# Mutating an antibody Fv against an iron-only hydrogenase system regulator

The target is a bacterial iron-only hydrogenase system regulator: MNRRIGVIGIVIEEPRLVSEKVNAIISQHGDIVLGRMGIPRPEYQVGVVSLIIEGTTDEIGSLTGRLGNIPGVTVKSALTTKTLQKEQDHD

The starting Fv, with heavy (H:) and light (L:) chains each numbered sequentially: VH: QVQLLESGGGLVQPGRSLRLSCAASGFTLDDHNMHWVRQPPGKGLEWVSGSRAFTGRKVYADSVKGRFTISRDSAKNSLHLQMNSLRVEDTALYYCAKFGLVLLGGFGVGRSLDIWGQGTMVTVSS VL: AIRMTQSPSSLSASVGDRVTITCRASQSVLNFLNWYQQKPGKAPNLLIYAASRLQSGVPSRFSGSGSGTDFTLTISSLQPEDFATYYCQQARSYPYTFGGGTKVEIK

Co-folded model of the target and the binder:
């Protein structure tokens, strides 16, 4: 399996309404999440989350696709253009 | 209340098969990465297999690859381990465990097996 | 697979003693290092995740430190209920391997 590493930026409008669902989706992909930084800006009714991730294209696509389907959530990624080999990961 | 309950262990001869089950209650099993961990009597813990939520990706320890198959039954909210071509070395207490992600303040995340069942004993003996 | 070497394999100590257990990974696991406690006849319980963070309900006498390849579990003042076997586990990459365990016996 070929793995990619990178960053996912997530902007959340009206985080009171959707943050539980966003956090659940992140948690369900936790084995590809290396790090997380989040800044709540309740005064602007927005949230900003950055994830450092390492995973296969399918795993990353599942995460970004499910997040992007939430109304008010914008997701952008920057991933390595080079595929990395995962040690002893067999599908 | 969140619980995992393993079953299906027993005494079997080498070369035979056994199917373990793990029933989850208090949460939806399909939403979580799930794992099997075993412990031979009087010995340490050994990670055996994992099943990833959503993508259906399955991972195995080298010692069981090709012989064991992890699977899920969504209707029963259960995890399974099909164990074929059993060896004496597979004798162990088999635990089912739930993967958990914790979001740390500031940077970082934690990854762990946060909920465990009590285990089901598998004995492989002639 | 990432090999986890845990030492000592066993120790005996008195109530009130400071106990230190080490765990070494064959390659960096960042901070993805867990400690579990297992009492006889029971399933393992998570004590520490992310190398140094205590799981809810764990007494403050337990602490974890380290990053990368070298990690330590410390019990600052051993209590009678702390006799158990302790395991480290890396969760950086599959397979999520465990250390060999440390059995702590109370004198």

All structures and outcomes here are computed rather than measured, so real binding may differ.

## CDR-H1 and CDR-H3

H:Asp31 in CDR-H1 grazes target Gln28, and H:Gly108 in CDR-H3 hydrogen-bonds backbone to backbone with target Arg36. How does a candidate with H:Asp31Leu and H:Gly108Phe compare with the baseline, here the starting design?

Its predicted affinity falls far short, and no reliable pose emerges. A bulky ring may not fit where glycine lies against the target's strand, but either mutation could be responsible.

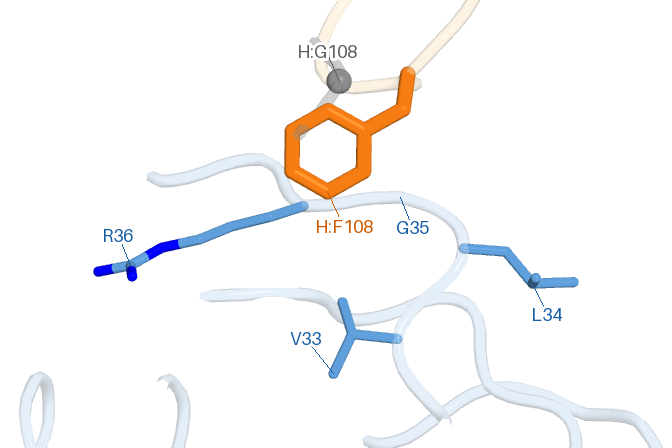
H:Gly108Phe beside target Val33, Leu34, Gly35 and Arg36, with the old side chain gray, the new one orange and target residues blue. Each close-up shows one of several predicted models, with close polar atoms joined by dashes; the text goes by what most predictions agree on, which may be fewer bonds.

H:Gly100 in CDR-H3 has no lasting contact with the target. True or false: H:Gly100Val changes binding very little?

False; predicted binding improves, and this candidate becomes the baseline. Valine makes no lasting contact either. H:Ala53 gains packing against target Gln28, while H:Arg52 and H:Phe99 lose theirs against target Asp31, and H:Phe54 against target His29. These shifts do not explain the gain; perhaps the branched side chain steadies the loop.

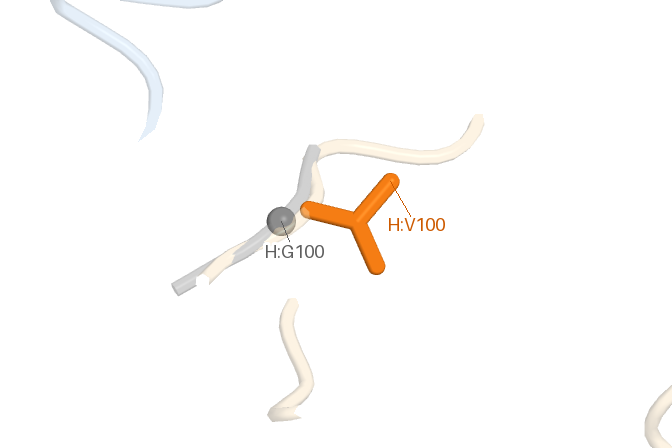
H:Gly100Val, with no target residue close enough to draw.

H:Gly105, further along the loop, also stays clear of the target. In which direction does H:Gly105Ser shift affinity?

In neither; predicted affinity is about the same, and the baseline stands. Serine stays clear too, although H:Phe99 regains packing against target Asp31. There seems to be room here for a small polar group.

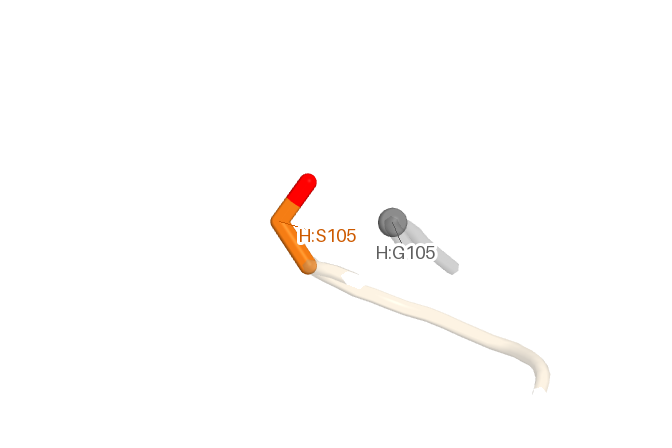
H:Gly105Ser, with no target residue within drawing range.

## Around target Gly30, Asp31 and Leu34

L:Phe32 in CDR-L1 rests against target Leu34. Does L:Phe32Leu strengthen or weaken binding?

It is predicted to weaken it, so phenylalanine stays. Leucine only brushes target Leu34, and renewed packing of H:Phe99 against target Asp31 does not compensate. The ring probably covers this hydrophobic spot better than a shorter side chain can.

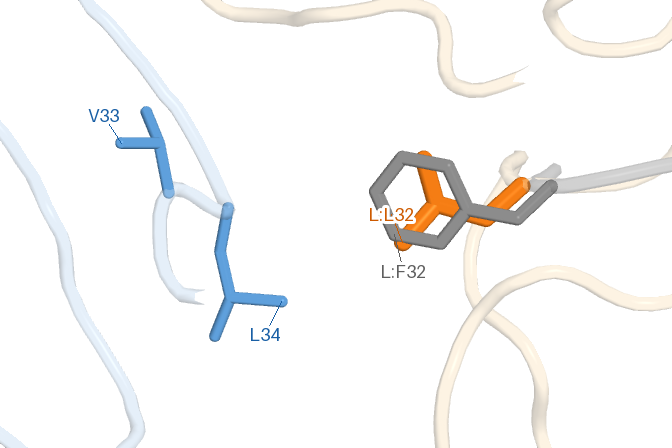
L:Phe32Leu beside target Val33 and Leu34.

H:Phe99 in CDR-H3 lies against target Gly30. Does H:Phe99Asn give better affinity than the baseline?

No, predicted affinity is far poorer, with no dependable pose, and the mutation is dropped. Having no side chain, glycine lets a ring approach the helix backbone closely. A small polar amide probably cannot fill that space.

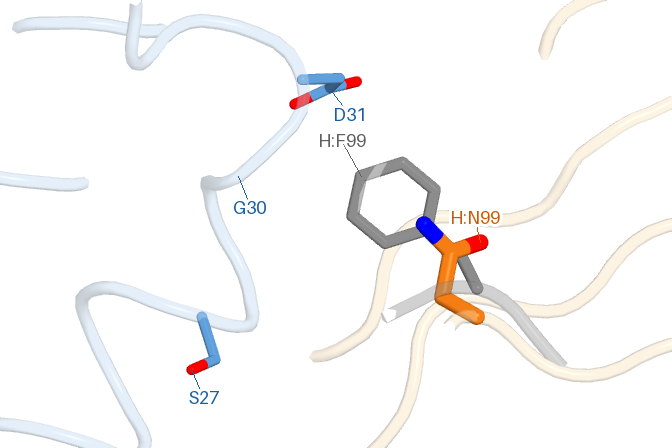
H:Phe99Asn laid onto the earlier design's pose, beside target Ser27, Gly30 and Asp31.

Neither H:His32 in CDR-H1 nor H:Val100 holds a steady target contact. What verdict describes the effect of H:His32Tyr with H:Val100Gly?

Decline, and a large predicted one; the baseline stands. Neither new residue engages the target, and H:Phe99 gains packing against target Asp31, so contacts do not explain it. Giving up the helpful valine plausibly contributes, though the tyrosine's share is unknown.

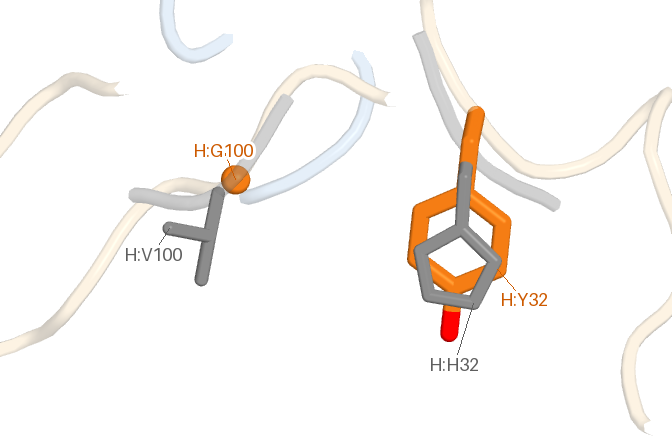
H:His32Tyr and H:Val100Gly, with no target residue near enough to show.

H:Arg52 in CDR-H2 forms salt bridges with target Asp31 and Glu59 and packs against the latter. How does H:Arg52Ser compare with the baseline?

It matches it closely in predicted affinity and is not adopted. Serine hydrogen-bonds to target Asp31, H:Thr55 picks up packing against target Glu59, and H:Ala53 loses its packing against target Gln28. The salt bridges seem replaceable, perhaps because stripping water from charged groups costs much of what pairing them returns.

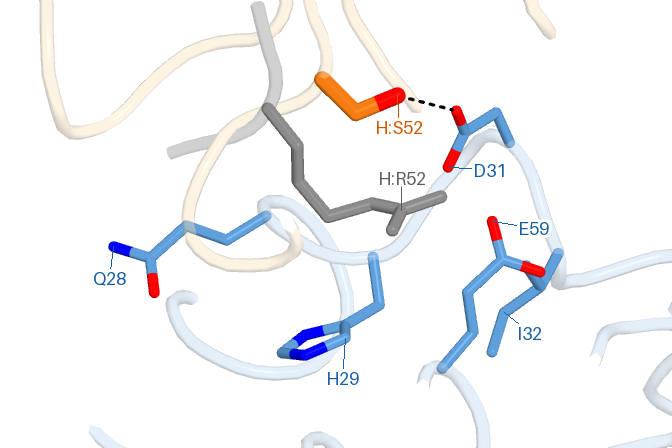
H:Arg52Ser beside target Gln28, His29, Asp31, Ile32 and Glu59.

H:Asn33 in CDR-H1 now hydrogen-bonds to the backbone of target Gln28. True or false: H:Asn33Gln changes binding very little?

True, according to the prediction, so asparagine stays. Glutamine keeps that bond and also reaches target Asp31 with a hydrogen bond and packing. The cost of ordering a longer side chain may cancel the added contacts.

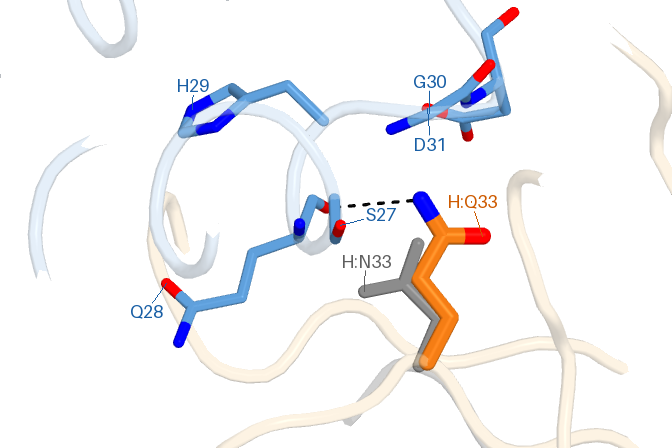
H:Asn33Gln beside target Ser27, Gln28, His29, Gly30 and Asp31.

## The target's helices and neighboring strand

H:Leu103 in CDR-H3 leans on target Arg36. In which direction does H:Leu103Phe shift affinity?

Upward; predicted affinity rises, and phenylalanine joins H:Val100 in the baseline. The ring keeps the contact with target Arg36 and extends to Asn23 and Ile26 on the helix. Its broader face likely spans helix and strand more fully than leucine does.

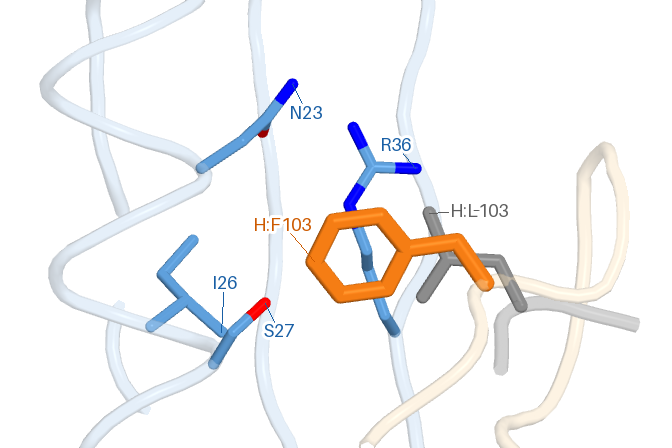
H:Leu103Phe beside target Asn23, Ile26, Ser27 and Arg36.

H:Ala53 in CDR-H2 lightly touches target Gln28, and L:Phe32 packs against target Leu34. Do H:Ala53Pro and L:Phe32Tyr together strengthen or weaken binding?

They are predicted to weaken it greatly, and neither is kept. Proline packs against target Gln28, and tyrosine adds a hydrogen bond to the backbone of target Leu34. However, H:Leu101 loses target Ser27 and H:Phe103 loses target Asn23. Either mutation may have eased CDR-H3 away from the helix.

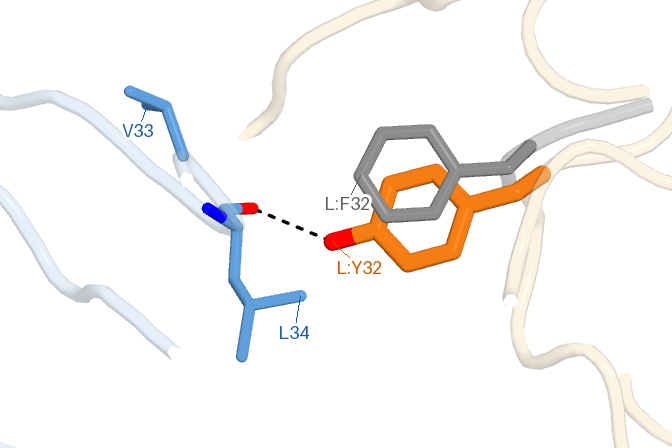
L:Phe32Tyr beside target Val33 and Leu34.

In CDR-H2, H:Arg52 now packs against target Asp31 and Glu59, with a salt bridge to Asp31, while H:Lys58 skims target His90 and Asp91. Does H:Arg52Asn with H:Lys58Arg give better affinity?

Yes, predicted affinity is better, and both enter the baseline. Asparagine hydrogen-bonds to target Asp31 and the backbone of target Gln28, while the new arginine only grazes target Asp91. The backbone of H:Phe54 gains hydrogen bonds to target Ser62 and Arg66, and L:Arg92 gains packing against target Leu34. A compact amide may let CDR-H2 settle closer, but the credit cannot be divided between the mutations.

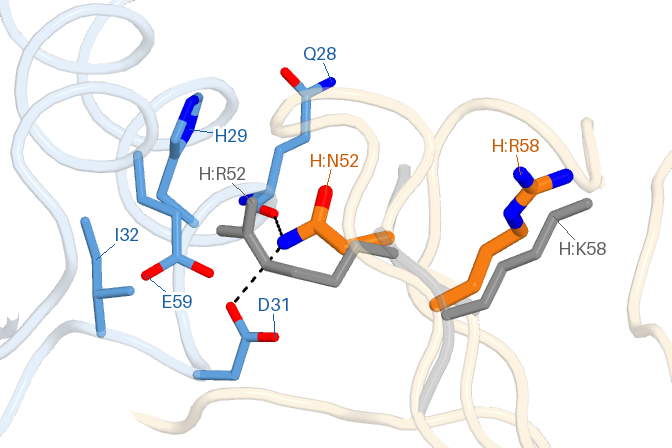
H:Arg52Asn and H:Lys58Arg, shown with target Gln28, His29, Asp31, Ile32 and Glu59.

H:Gly105 still has no steady target contact. What verdict describes the effect of H:Gly105Ser on this baseline?

None, as far as the prediction can tell, and glycine stays. Serine again finds no partner, suggesting that this part of the loop tolerates it without benefiting.

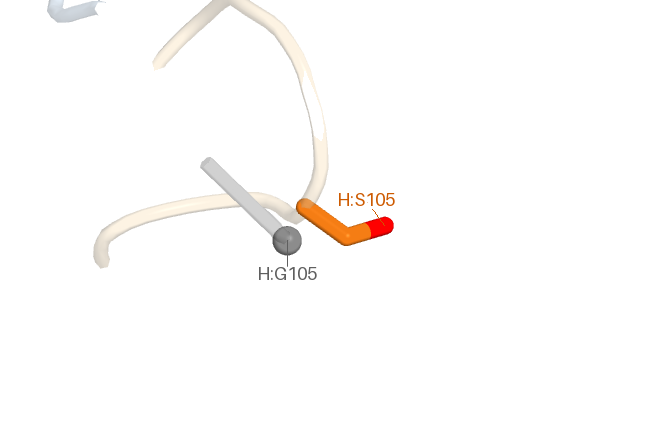
H:Gly105Ser, with no target residue close enough to appear.

H:Phe54 in CDR-H2 packs against target Gln28 and Arg66, its backbone bonding to target Ser62 and Arg66. H:Phe103 covers target Asn23, Ile26 and Arg36. How does H:Phe54Leu with H:Phe103Ser compare with the baseline?

It falls far short in predicted affinity and is set aside. Leucine packs against target Ile25, Gln28, His29 and Arg66 but loses the bond to Ser62, and serine barely reaches target Arg36. H:Asp31 and H:Asn33 gain hydrogen bonds to target Gln28 and H:Arg57 packs against target Glu59, while L:Arg92 loses target Leu34. Removing the ring at H:103 probably matters, given its earlier benefit, though H:Leu54 may contribute.

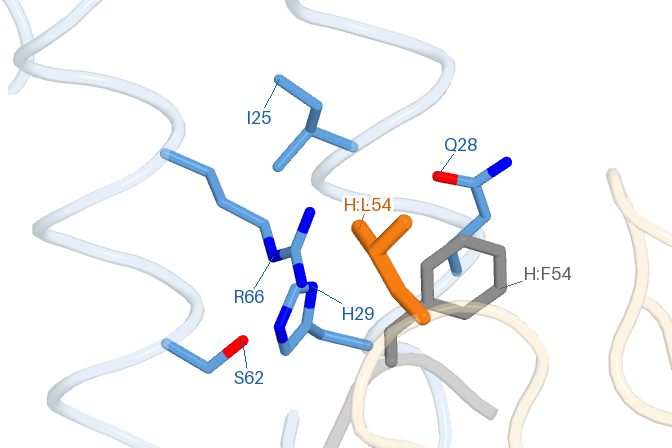
H:Phe54Leu beside target Ile25, Gln28, His29, Ser62 and Arg66.

L:Phe32 continues to rest on target Leu34. True or false: L:Phe32Tyr alone changes binding very little?

False; predicted binding deteriorates, and the baseline stands. Tyrosine keeps the packing and adds a hydrogen bond to the backbone of target Leu34, so the contacts alone do not explain the loss. Burying the hydroxyl may cost more than its bond repays. With leucine also poorer, this site appears to prefer a nonpolar ring.

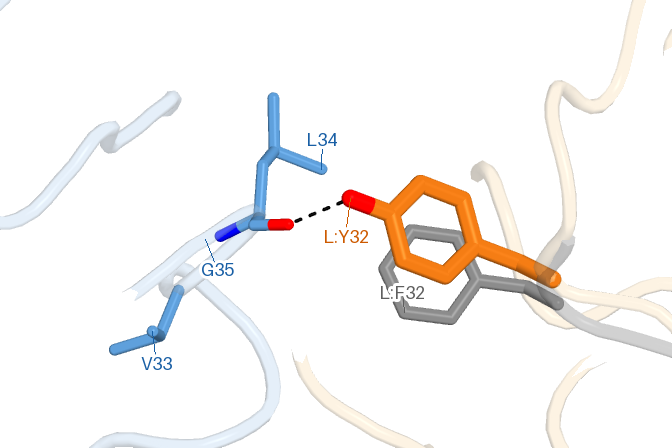
L:Phe32Tyr beside target Val33, Leu34 and Gly35.

## CDR-H2 and CDR-H3

H:Asn52 hydrogen-bonds to target Asp31 and the backbone of target Gln28. In which direction does H:Asn52His shift affinity?

Downward; predicted affinity drops sharply, so asparagine stays. Histidine bonds to target Asp31 and Glu59 and packs against Asp31, which H:Asn33 now also bonds to. But the Gln28 bond disappears, along with the backbone bonds from H:Phe54 and the packing of L:Tyr94 against target Asp31. A rigid ring may displace the loop in a space that accepts small side chains or flexible arginine.

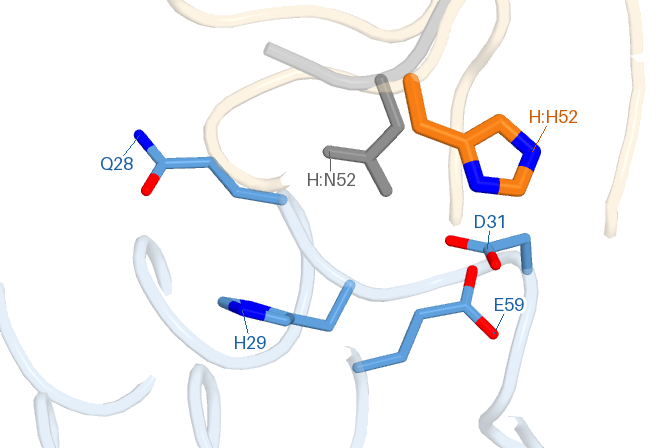
H:Asn52His beside target Gln28, His29, Asp31 and Glu59.

H:Thr55 in CDR-H2 packs against target His29 and Glu59, and H:Gly108 now only brushes target Arg36. Do H:Thr55Asn and H:Gly108Pro together strengthen or weaken binding?

They are predicted to weaken it severely, leaving no trustworthy pose, and both are discarded. Proline restricts the backbone and lacks an amide hydrogen, while asparagine lacks threonine's methyl group. Both replacements of H:Gly108 accompany a lost pose, hinting that glycine matters, but neither is tested alone.

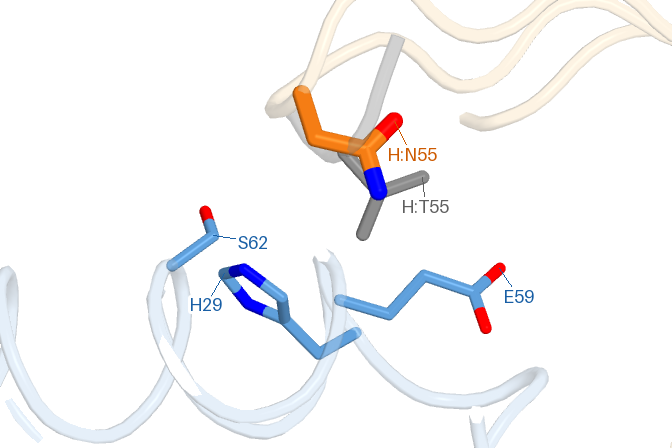
H:Thr55Asn beside target His29, Glu59 and Ser62.

H:Phe99 lies against target Gly30, and H:Phe103 against target Asn23, Ile26 and Arg36. Does H:Phe99Tyr with H:Phe103Leu give better affinity?

No, predicted affinity is far poorer, and both phenylalanines stay. Tyrosine packs against target Gly30 and Asp31 and hydrogen-bonds to their backbones. Leucine retains target Asn23 and Arg36 but misses Ile26, and H:Leu101 loses target Val33. Undoing the earlier gain at H:103 likely explains part of the drop; the tyrosine's own effect is unresolved.

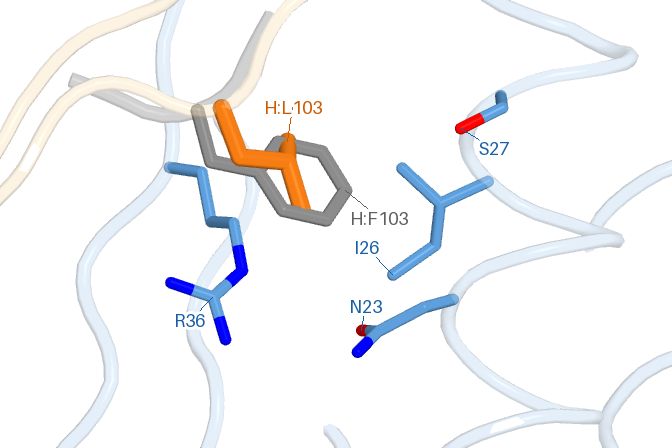
H:Phe103Leu beside target Asn23, Ile26, Ser27 and Arg36.

H:Arg57 in CDR-H2 forms salt bridges with target Glu59, Glu87 and Asp91, despite the like charge of nearby target Arg3. What verdict describes the effect of H:Arg57Trp?

Decline, in predicted binding, so arginine stays. Tryptophan packs against target Met1 but gives up the salt bridges. H:Phe54 loses its bond to target Ser62, while H:Phe99 gains packing against target Asp31. Attraction to the acidic cluster apparently outweighs repulsion from target Arg3.

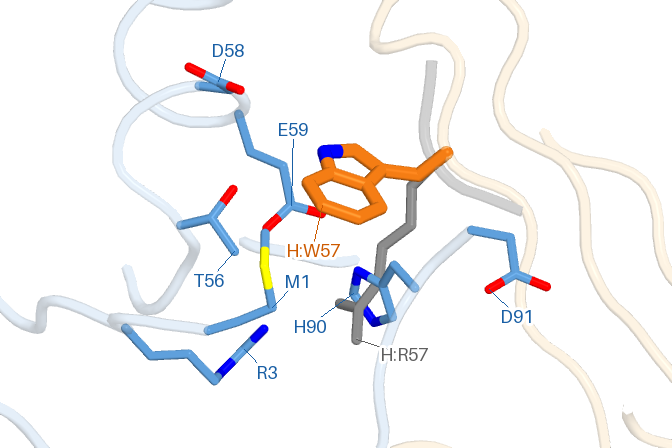
H:Arg57Trp beside target Met1, Arg3, Thr56, Asp58, Glu59, His90 and Asp91.

## What the target wants from a binder

The best design carries H:Arg52Asn, H:Lys58Arg, H:Gly100Val and H:Leu103Phe. It is predicted to bind far better than the start, with a confidently modelled interface.

Its sequence is: VH: QVQLLESGGGLVQPGRSLRLSCAASGFTLDDHNMHWVRQPPGKGLEWVSGSNAFTGRRVYADSVKGRFTISRDSAKNSLHLQMNSLRVEDTALYYCAKFVLVFLGGFGVGRSLDIWGQGTMVTVSS VL: AIRMTQSPSSLSASVGDRVTITCRASQSVLNFLNWYQQKPGKAPNLLIYAASRLQSGVPSRFSGSGSGTDFTLTISSLQPEDFATYYCQQARSYPYTFGGGTKVEIK

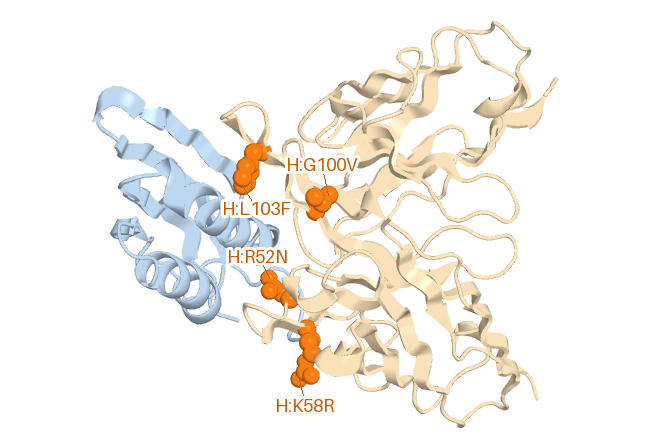
The final complex, with the target pale blue, the binder pale orange and the side chains that differ from the start as orange spheres.

The predictions favor nonpolar rings along the target's helix and strand: H:Phe103 across Asn23, Ile26 and Arg36, H:Phe99 on Gly30, and L:Phe32 on Leu34. H:Leu101 and H:Val109 fill out this surface, though neither is mutated here. Valine is favored over glycine at H:100, possibly for loop shape.

Target Asp31 is the polar center, hydrogen-bonded by H:Asn52, L:Tyr94 and, through its backbone, H:Arg111. The best design pairs a compact amide at H:52 with H:Arg58, and H:Phe54 bonds through its backbone to target Ser62 and Arg66. The predictions also favor positive charge at H:57, facing target Glu59, Glu87 and Asp91, while L:Arg92 pairs with target Glu54.

They argue against shrinking the ring at H:99 or H:103, against leucine or tyrosine at L:32, against histidine at H:52 or tryptophan at H:57 and, less certainly, against replacing H:Gly108. An added hydrogen bond is no guarantee of better predicted binding, especially when neighboring contacts are lost.